User: The target is flagellar protein FliT from Clostridium chauvoei: MVEELLKEYKEITEKAIKEIENEADVDIYLDKREEILKKIFSLGIDRQEIKEIYKKLSIDVIDSNFKNSIIEEQNKVKEEIKKLHKSKNANRVYGSNIRTQSFFNRKI

The starting minibinder is: MSEEEKEEIRKLLEKFIKFISNSLKAIKSMDRESRISELRFLRGLLRAVFRLADKYPEGMEDIIEKIEKLKEEYEEVEEEEEEEEEQ

Model: All structures and binding effects here are model predictions, so experiments might show something different.

User: The first step changes binder phenylalanine 41 to arginine and leucine 52 to threonine. Phe41 rests against target Gln74 and Lys78; Leu52 grazes Leu84. True or false: predicted binding weakens.

Model: False; it improves, making this the running best. Arg41 only brushes the target, while Thr52 packs against target Leu84 and hydrogen-bonds to His85. Its small polar side chain may suit that spot, though either mutation could be responsible.

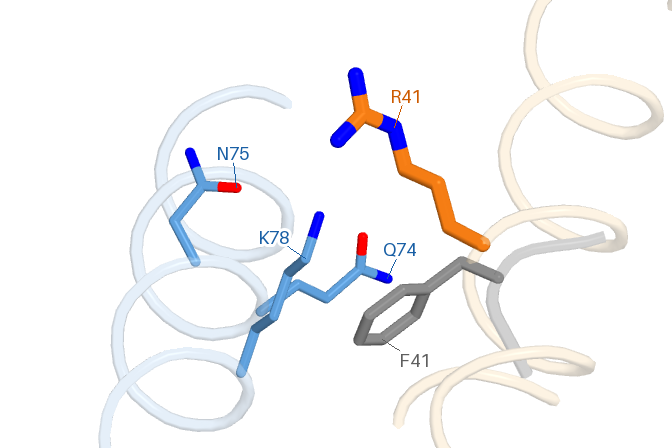
Phenylalanine 41 to arginine near target Gln74, Asn75 and Lys78, with the old side chain gray, the new orange and target residues blue. Only one of the repeated predictions is pictured each time, with dashes for its possible hydrogen bonds; the description keeps to bonds found in a majority of the models.

User: Next come phenylalanine 19 to tyrosine, methionine 30 to glutamate and arginine 41 to tyrosine. Phe19 lies against target Glu73, Gln74 and Val77, Met30 against Lys67, and Arg41 skims Gln74. Can I order this without expecting weaker binding?

Model: No, predicted binding drops sharply, and no reliable pose emerges. Tyr19's added hydroxyl might not fit the pocket, but three mutations share suspicion.

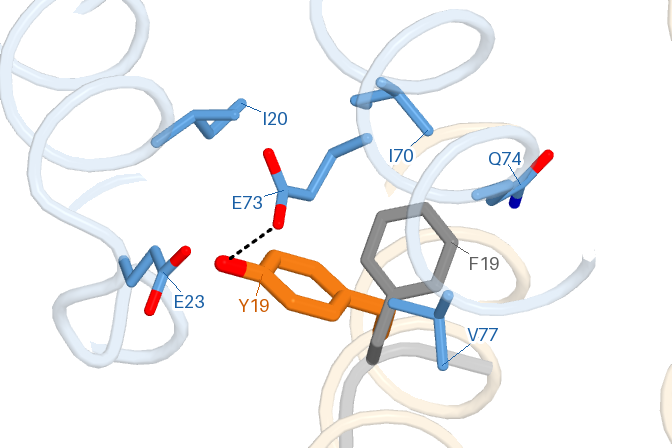
Phenylalanine 19 to tyrosine among target Ile20, Glu73, Gln74 and Val77.

User: Is changing lysine 18 to arginine and lysine 25 to arginine predicted to strengthen binding? Both lysines pair with target Asp27, and Lys25 also with Asp31.

Model: No, predicted binding is weaker. Arg25 adds a salt bridge to target Glu34, but Arg18 has no stable contact, which may outweigh that gain.

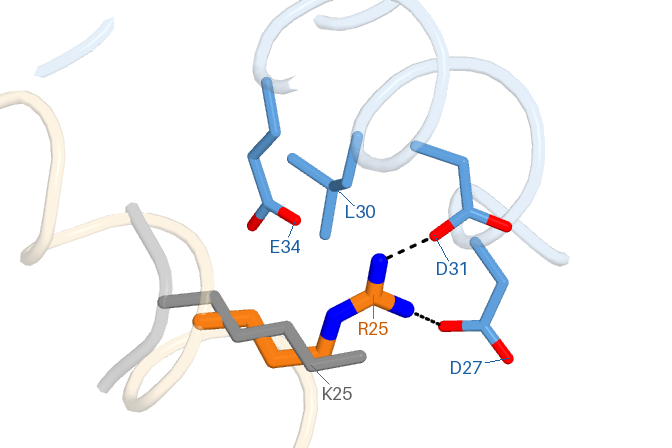
Lysine 25 to arginine beside target Asp27, Leu30, Asp31 and Glu34.

User: Take serine 29 to glutamate, leucine 42 to glutamate and arginine 47 to lysine. Ser29 hydrogen-bonds to target Arg33, Leu42 grazes Gln74, and Arg47 touches Thr100 and Phe104. Tell me whether predicted affinity rises or falls.

Model: It falls. Glu42 hydrogen-bonds to target Gln74, and Glu29 pairs with Arg33 but sits near the target's negative Glu34. That repulsion may hurt, as may Lys47 losing touch with Phe104.

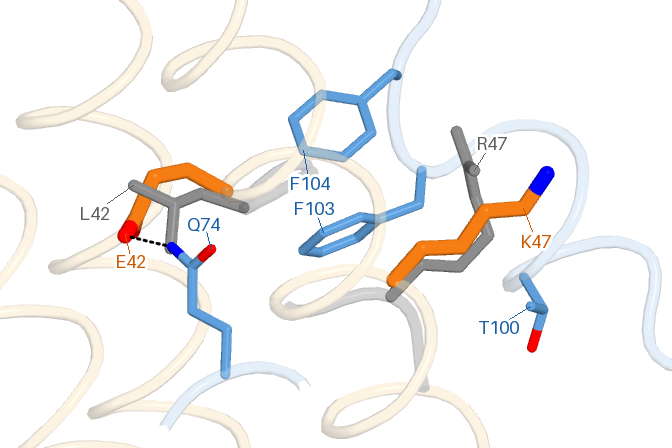
Arginine 47 to lysine and leucine 42 to glutamate, with target Gln74, Thr100, Phe103 and Phe104.

User: Would asparagine 22 to leucine with arginine 41 to phenylalanine be a downgrade? Asn22 meets target Val26 and Leu30; Arg41 skims Gln74 and Asn75.

Model: Yes, a large predicted downgrade, with no dependable pose. Leucine looks suited to those hydrophobic neighbours, and the starting design accommodates Phe41, so the contacts don't explain it.

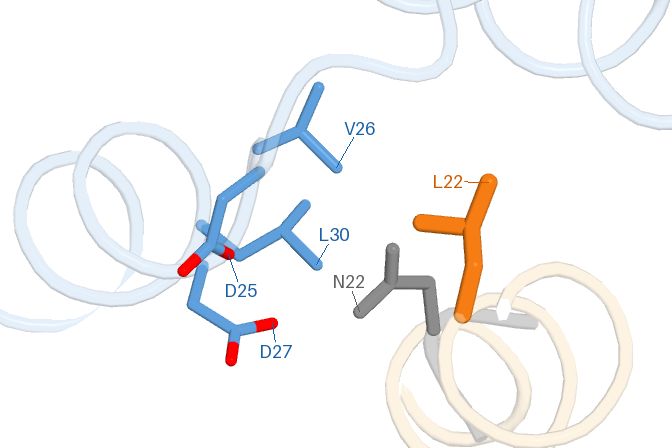
Asparagine 22 to leucine near target Val26, Asp27 and Leu30.

User: Now phenylalanine 16 to glutamine, lysine 18 to arginine and lysine 55 to arginine. Phe16 covers target Val77, Glu80 and Ile81, Lys18 pairs with Asp27, and Lys55 hydrogen-bonds to His85. True or false: predicted binding weakens.

Model: False; it improves greatly, giving a new running best. Gln16 and Arg18 hydrogen-bond to the target backbone at Gln74 and Glu23, respectively, and Arg55 leans on His85. Binder Glu5, Glu8 and Ile9 now reach target Lys88, Leu84 and Ile81. Together, the mutations may seat the binder's first helix better.

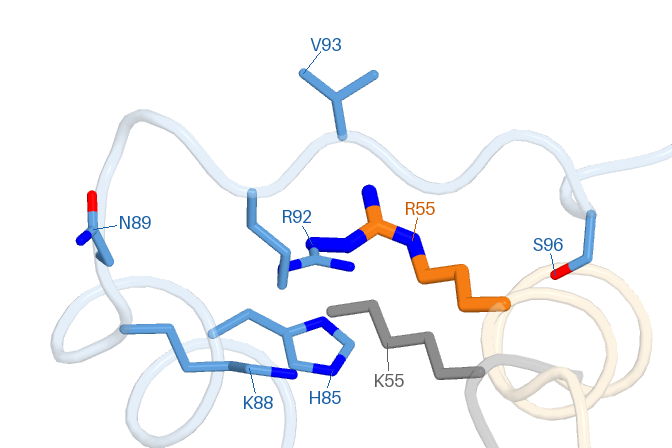
Lysine 55 to arginine near target His85, Lys88 and Asn89.

User: Can I order arginine 18 to glutamate with isoleucine 20 to valine and expect binding to hold? Arg18 bonds to target Glu23's backbone; Ile20 grazes Gln74.

Model: No, predicted binding falls steeply, leaving no trustworthy pose. The target's acidic Glu23, Asp25 and Asp27 plausibly repel Glu18, though Val20 may contribute.

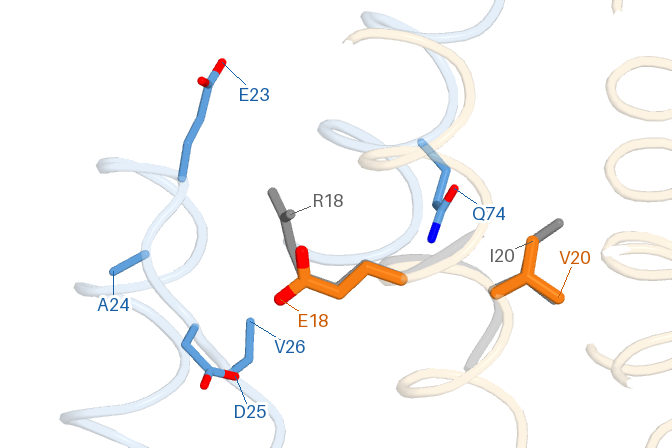
Arginine 18 to glutamate and isoleucine 20 to valine, with target Glu23, Asp25 and Gln74.

User: Consider phenylalanine 19 to tyrosine, arginine 41 to tyrosine and arginine 55 to lysine. Phe19 nestles among target Ile20, Glu73, Gln74 and Val77, Arg41 now touches Ile71 and hydrogen-bonds to Gln74, and Arg55 meets His85. Is stronger binding predicted?

Model: No, far weaker, without a reliable pose. Both tyrosines also appear in the second step, suggesting at least one fits poorly around target Gln74.

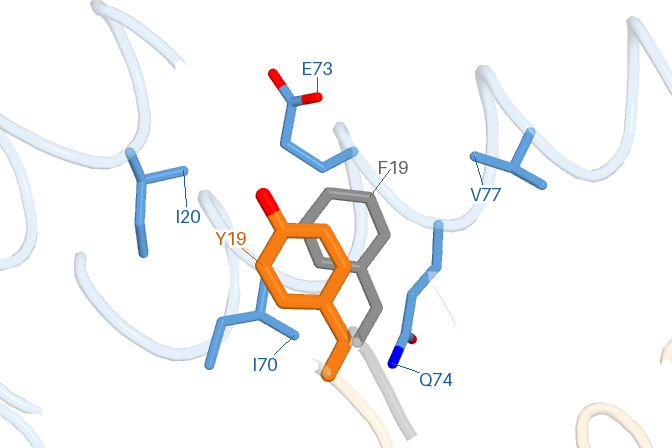
Phenylalanine 19 to tyrosine beside target Ile20, Ile70, Gln74 and Val77.

User: Tell me how affinity responds to glutamate 38 to phenylalanine, arginine 51 to threonine and glutamate 82 to aspartate. Glu38 brushes target Lys67 and Ile71, Arg51 touches Thr100, and Glu82 has no lasting contact.

Model: Predicted affinity drops greatly. Phe38 packs against target Lys67, Ile70, Ile71 and Gln74, Thr51 hydrogen-bonds to Thr100, and Asp82 stays free. However, binder Glu5, Glu8 and Ile9 lose their contacts, so local gains may come at the first helix's expense.

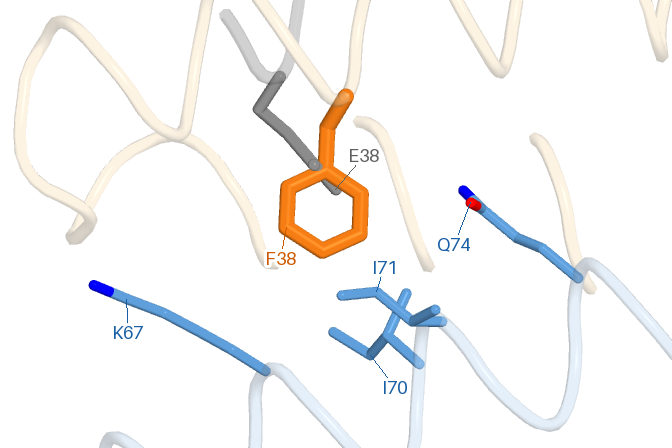
Glutamate 38 to phenylalanine by target Lys67, Ile70, Ile71 and Gln74.

User: Is glutamate 8 to tryptophan with leucine 45 to methionine a downgrade? Glu8 touches target Leu84; Leu45 touches Gln74 and Lys78.

Model: Yes, a severe one in the predictions. Trp8 adds target Glu80, but Met45 loses Lys78, and binder Glu5 and Ile9 lose Lys88 and Ile81. The bulky ring or the more flexible methionine may unsettle the packing.

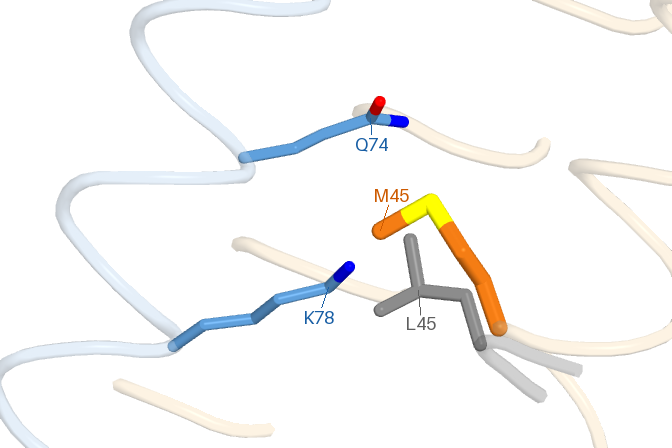
Leucine 45 to methionine beside target Gln74 and Lys78.

User: Next are glutamate 8 to aspartate, glutamate 38 to leucine and glutamate 68 to leucine. Glu8 meets target Leu84, Glu38 brushes Lys67 and Ile71, and Glu68 brushes Phe103. True or false: predicted binding weakens.

Model: True, and greatly. Leu38 packs against target Ile71 and Leu68 still only grazes Phe103, while Asp8, perhaps too short, loses Leu84. The pose shifts and binder Glu5 and Ile9 lose contacts, a likely cost.

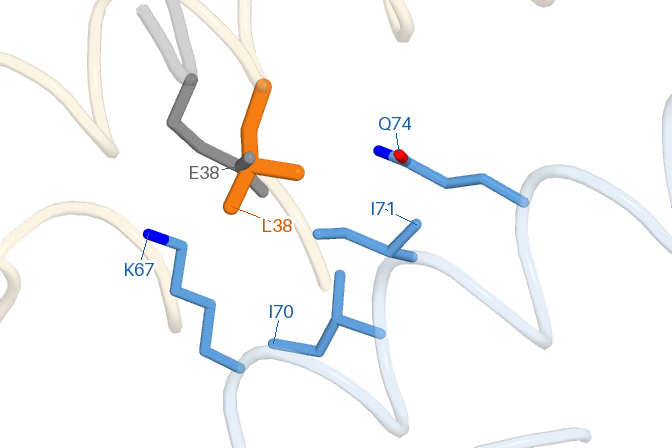
Glutamate 38 to leucine near target Lys67, Ile70, Ile71 and Gln74.

User: Can I safely order lysine 15 to isoleucine, arginine 41 to leucine and arginine 47 to phenylalanine? Lys15 pairs with target Glu23, Arg41 bonds to Gln74, and Arg47 skims Thr100, Phe103 and Phe104.

Model: No, binding is expected to plunge, and the pose is uncertain. These hydrophobic replacements cannot supply that salt bridge or hydrogen bond, and they remove three positive charges facing a largely acidic target, which may explain it.

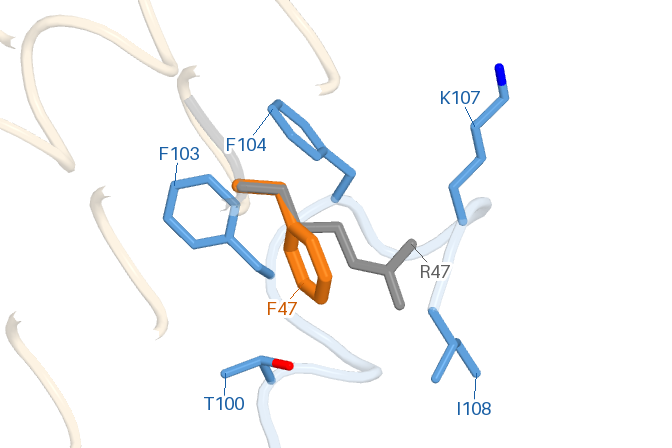
Arginine 47 to phenylalanine, overlaid on the earlier design's pose, near target Thr100, Phe103 and Phe104.

User: Is lysine 25 to arginine with methionine 30 to glutamate predicted to bind more strongly? Lys25 pairs with target Asp27 and touches Leu30; Met30 touches Lys67.

Model: Yes, and it becomes the running best. Arg25 bridges target Asp27, Asp31 and Glu34, Glu30 makes only glancing contacts, and binder Ser34 regains a hydrogen bond to target Lys67. Arginine's broad charged tip plausibly suits the acidic cluster. Both mutations appear in earlier losing steps, so context seems to matter.

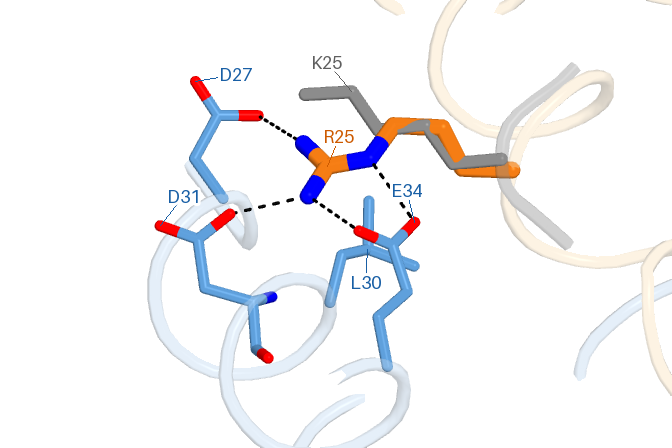
Lysine 25 to arginine with target Asp27, Leu30, Asp31 and Glu34.

User: Tell me whether asparagine 22 to aspartate, glutamate 30 to leucine and glutamate 38 to valine gain or lose affinity. Asn22 touches target Leu30 and Ile70, Glu30 skims Asp63, Ser64 and Lys67, and Glu38 rests on Lys67.

Model: The variant is predicted to lose much affinity. Leu30 packs against target Asp63 and Lys67, Val38 makes only light contact, and the binder's first helix loses some packing. Asp22 sits near target Asp25 and Asp27, so repulsion probably contributes.

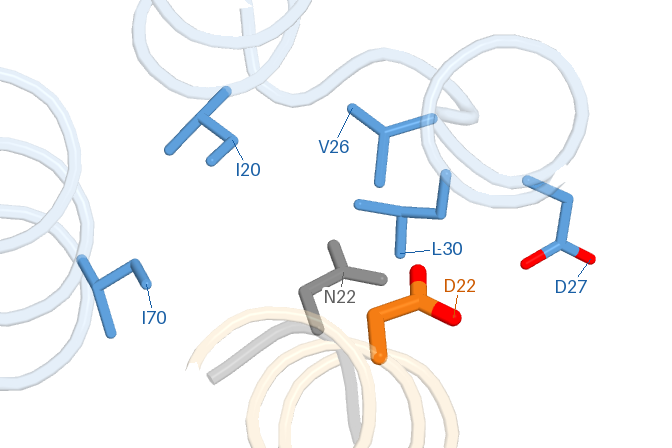
Asparagine 22 to aspartate near target Val26, Asp27, Leu30 and Ile70.

User: Should alanine 26 to isoleucine with glutamate 75 to tryptophan count as a downgrade? Ala26 touches target Phe66; Glu75 grazes Phe104.

Model: No, it is a predicted lateral move, so the running best stays. Ile26 adds target Lys67, and Trp75 meets Phe104 and Arg106. Binder Lys28 loses its salt bridge and Ser29 loses hydrogen bonds, perhaps cancelling the gains.

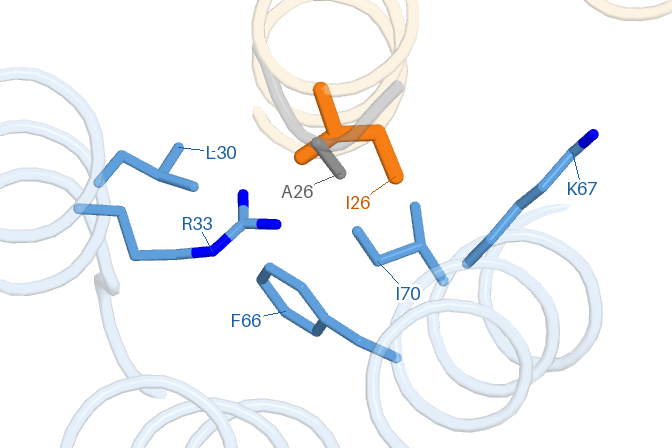
Alanine 26 to isoleucine beside target Leu30, Phe66 and Lys67.

User: Now arginine 55 to phenylalanine and tyrosine 74 to lysine. Arg55 hydrogen-bonds to target His85; Tyr74 lies against Phe104. True or false: predicted binding weakens.

Model: True, drastically, with no credible pose. Phenylalanine cannot make that hydrogen bond, and lysine gives up aromatic packing; either loss could matter.

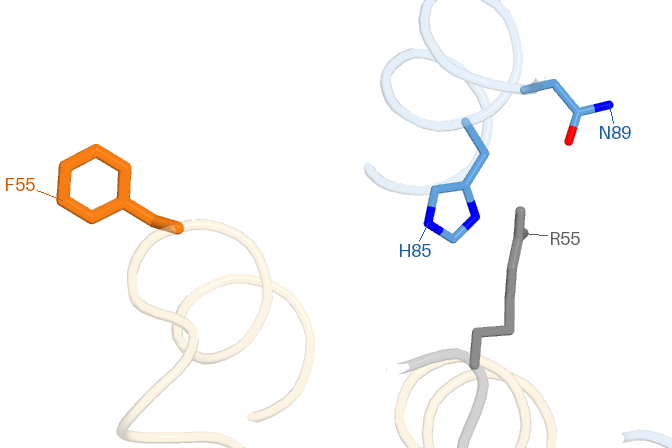
Arginine 55 to phenylalanine, overlaid on the earlier design's pose, near target His85 and Asn89.

User: Which design is best overall, and what does this target want?

Model: The best, predicted to bind far better than the start, combines the first, sixth and thirteenth steps: MSEEEKEEIRKLLEKQIRFISNSLRAIKSEDRESRISELRRLRGLLRAVFRTADRYPEGMEDIIEKIEKLKEEYEEVEEEEEEEEEQ

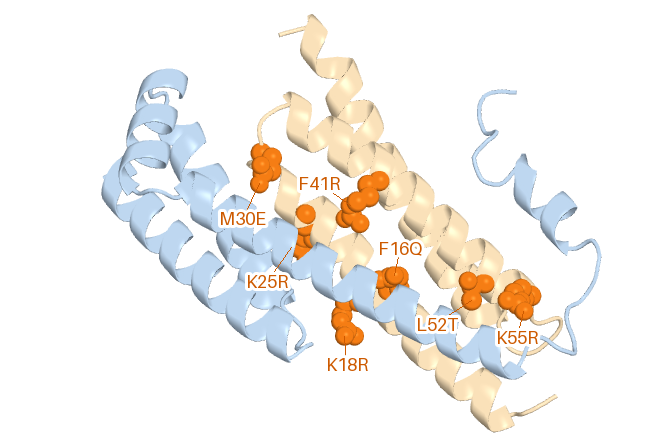
The final complex, target pale blue and binder pale orange, with side chains that differ from the start as orange spheres.

The predictions favor positive binder residues facing the target's acidic patch: Lys15 and Arg18 at Glu23, Arg25 at Asp27, Asp31 and Glu34, and Lys28 at Glu34. They favor hydrophobic Ile9, Leu12 and Phe19 along the target helix bearing Val77, Ile81 and Leu84, and hydrophobic or aromatic Leu46, Phe50 and Tyr74 against the target's Phe103 and Phe104 loop. Hydrogen-bonding side chains complete the interface, with binder Gln16, Ser23 and Arg41 at target Gln74, and Arg55 at His85.

They disfavor acidic residues at binder positions 18 and 22, hydrophobic replacements for Glu38 or Arg41, and changes that loosen the first helix. Since every step combines mutations, these preferences for individual positions remain inferences.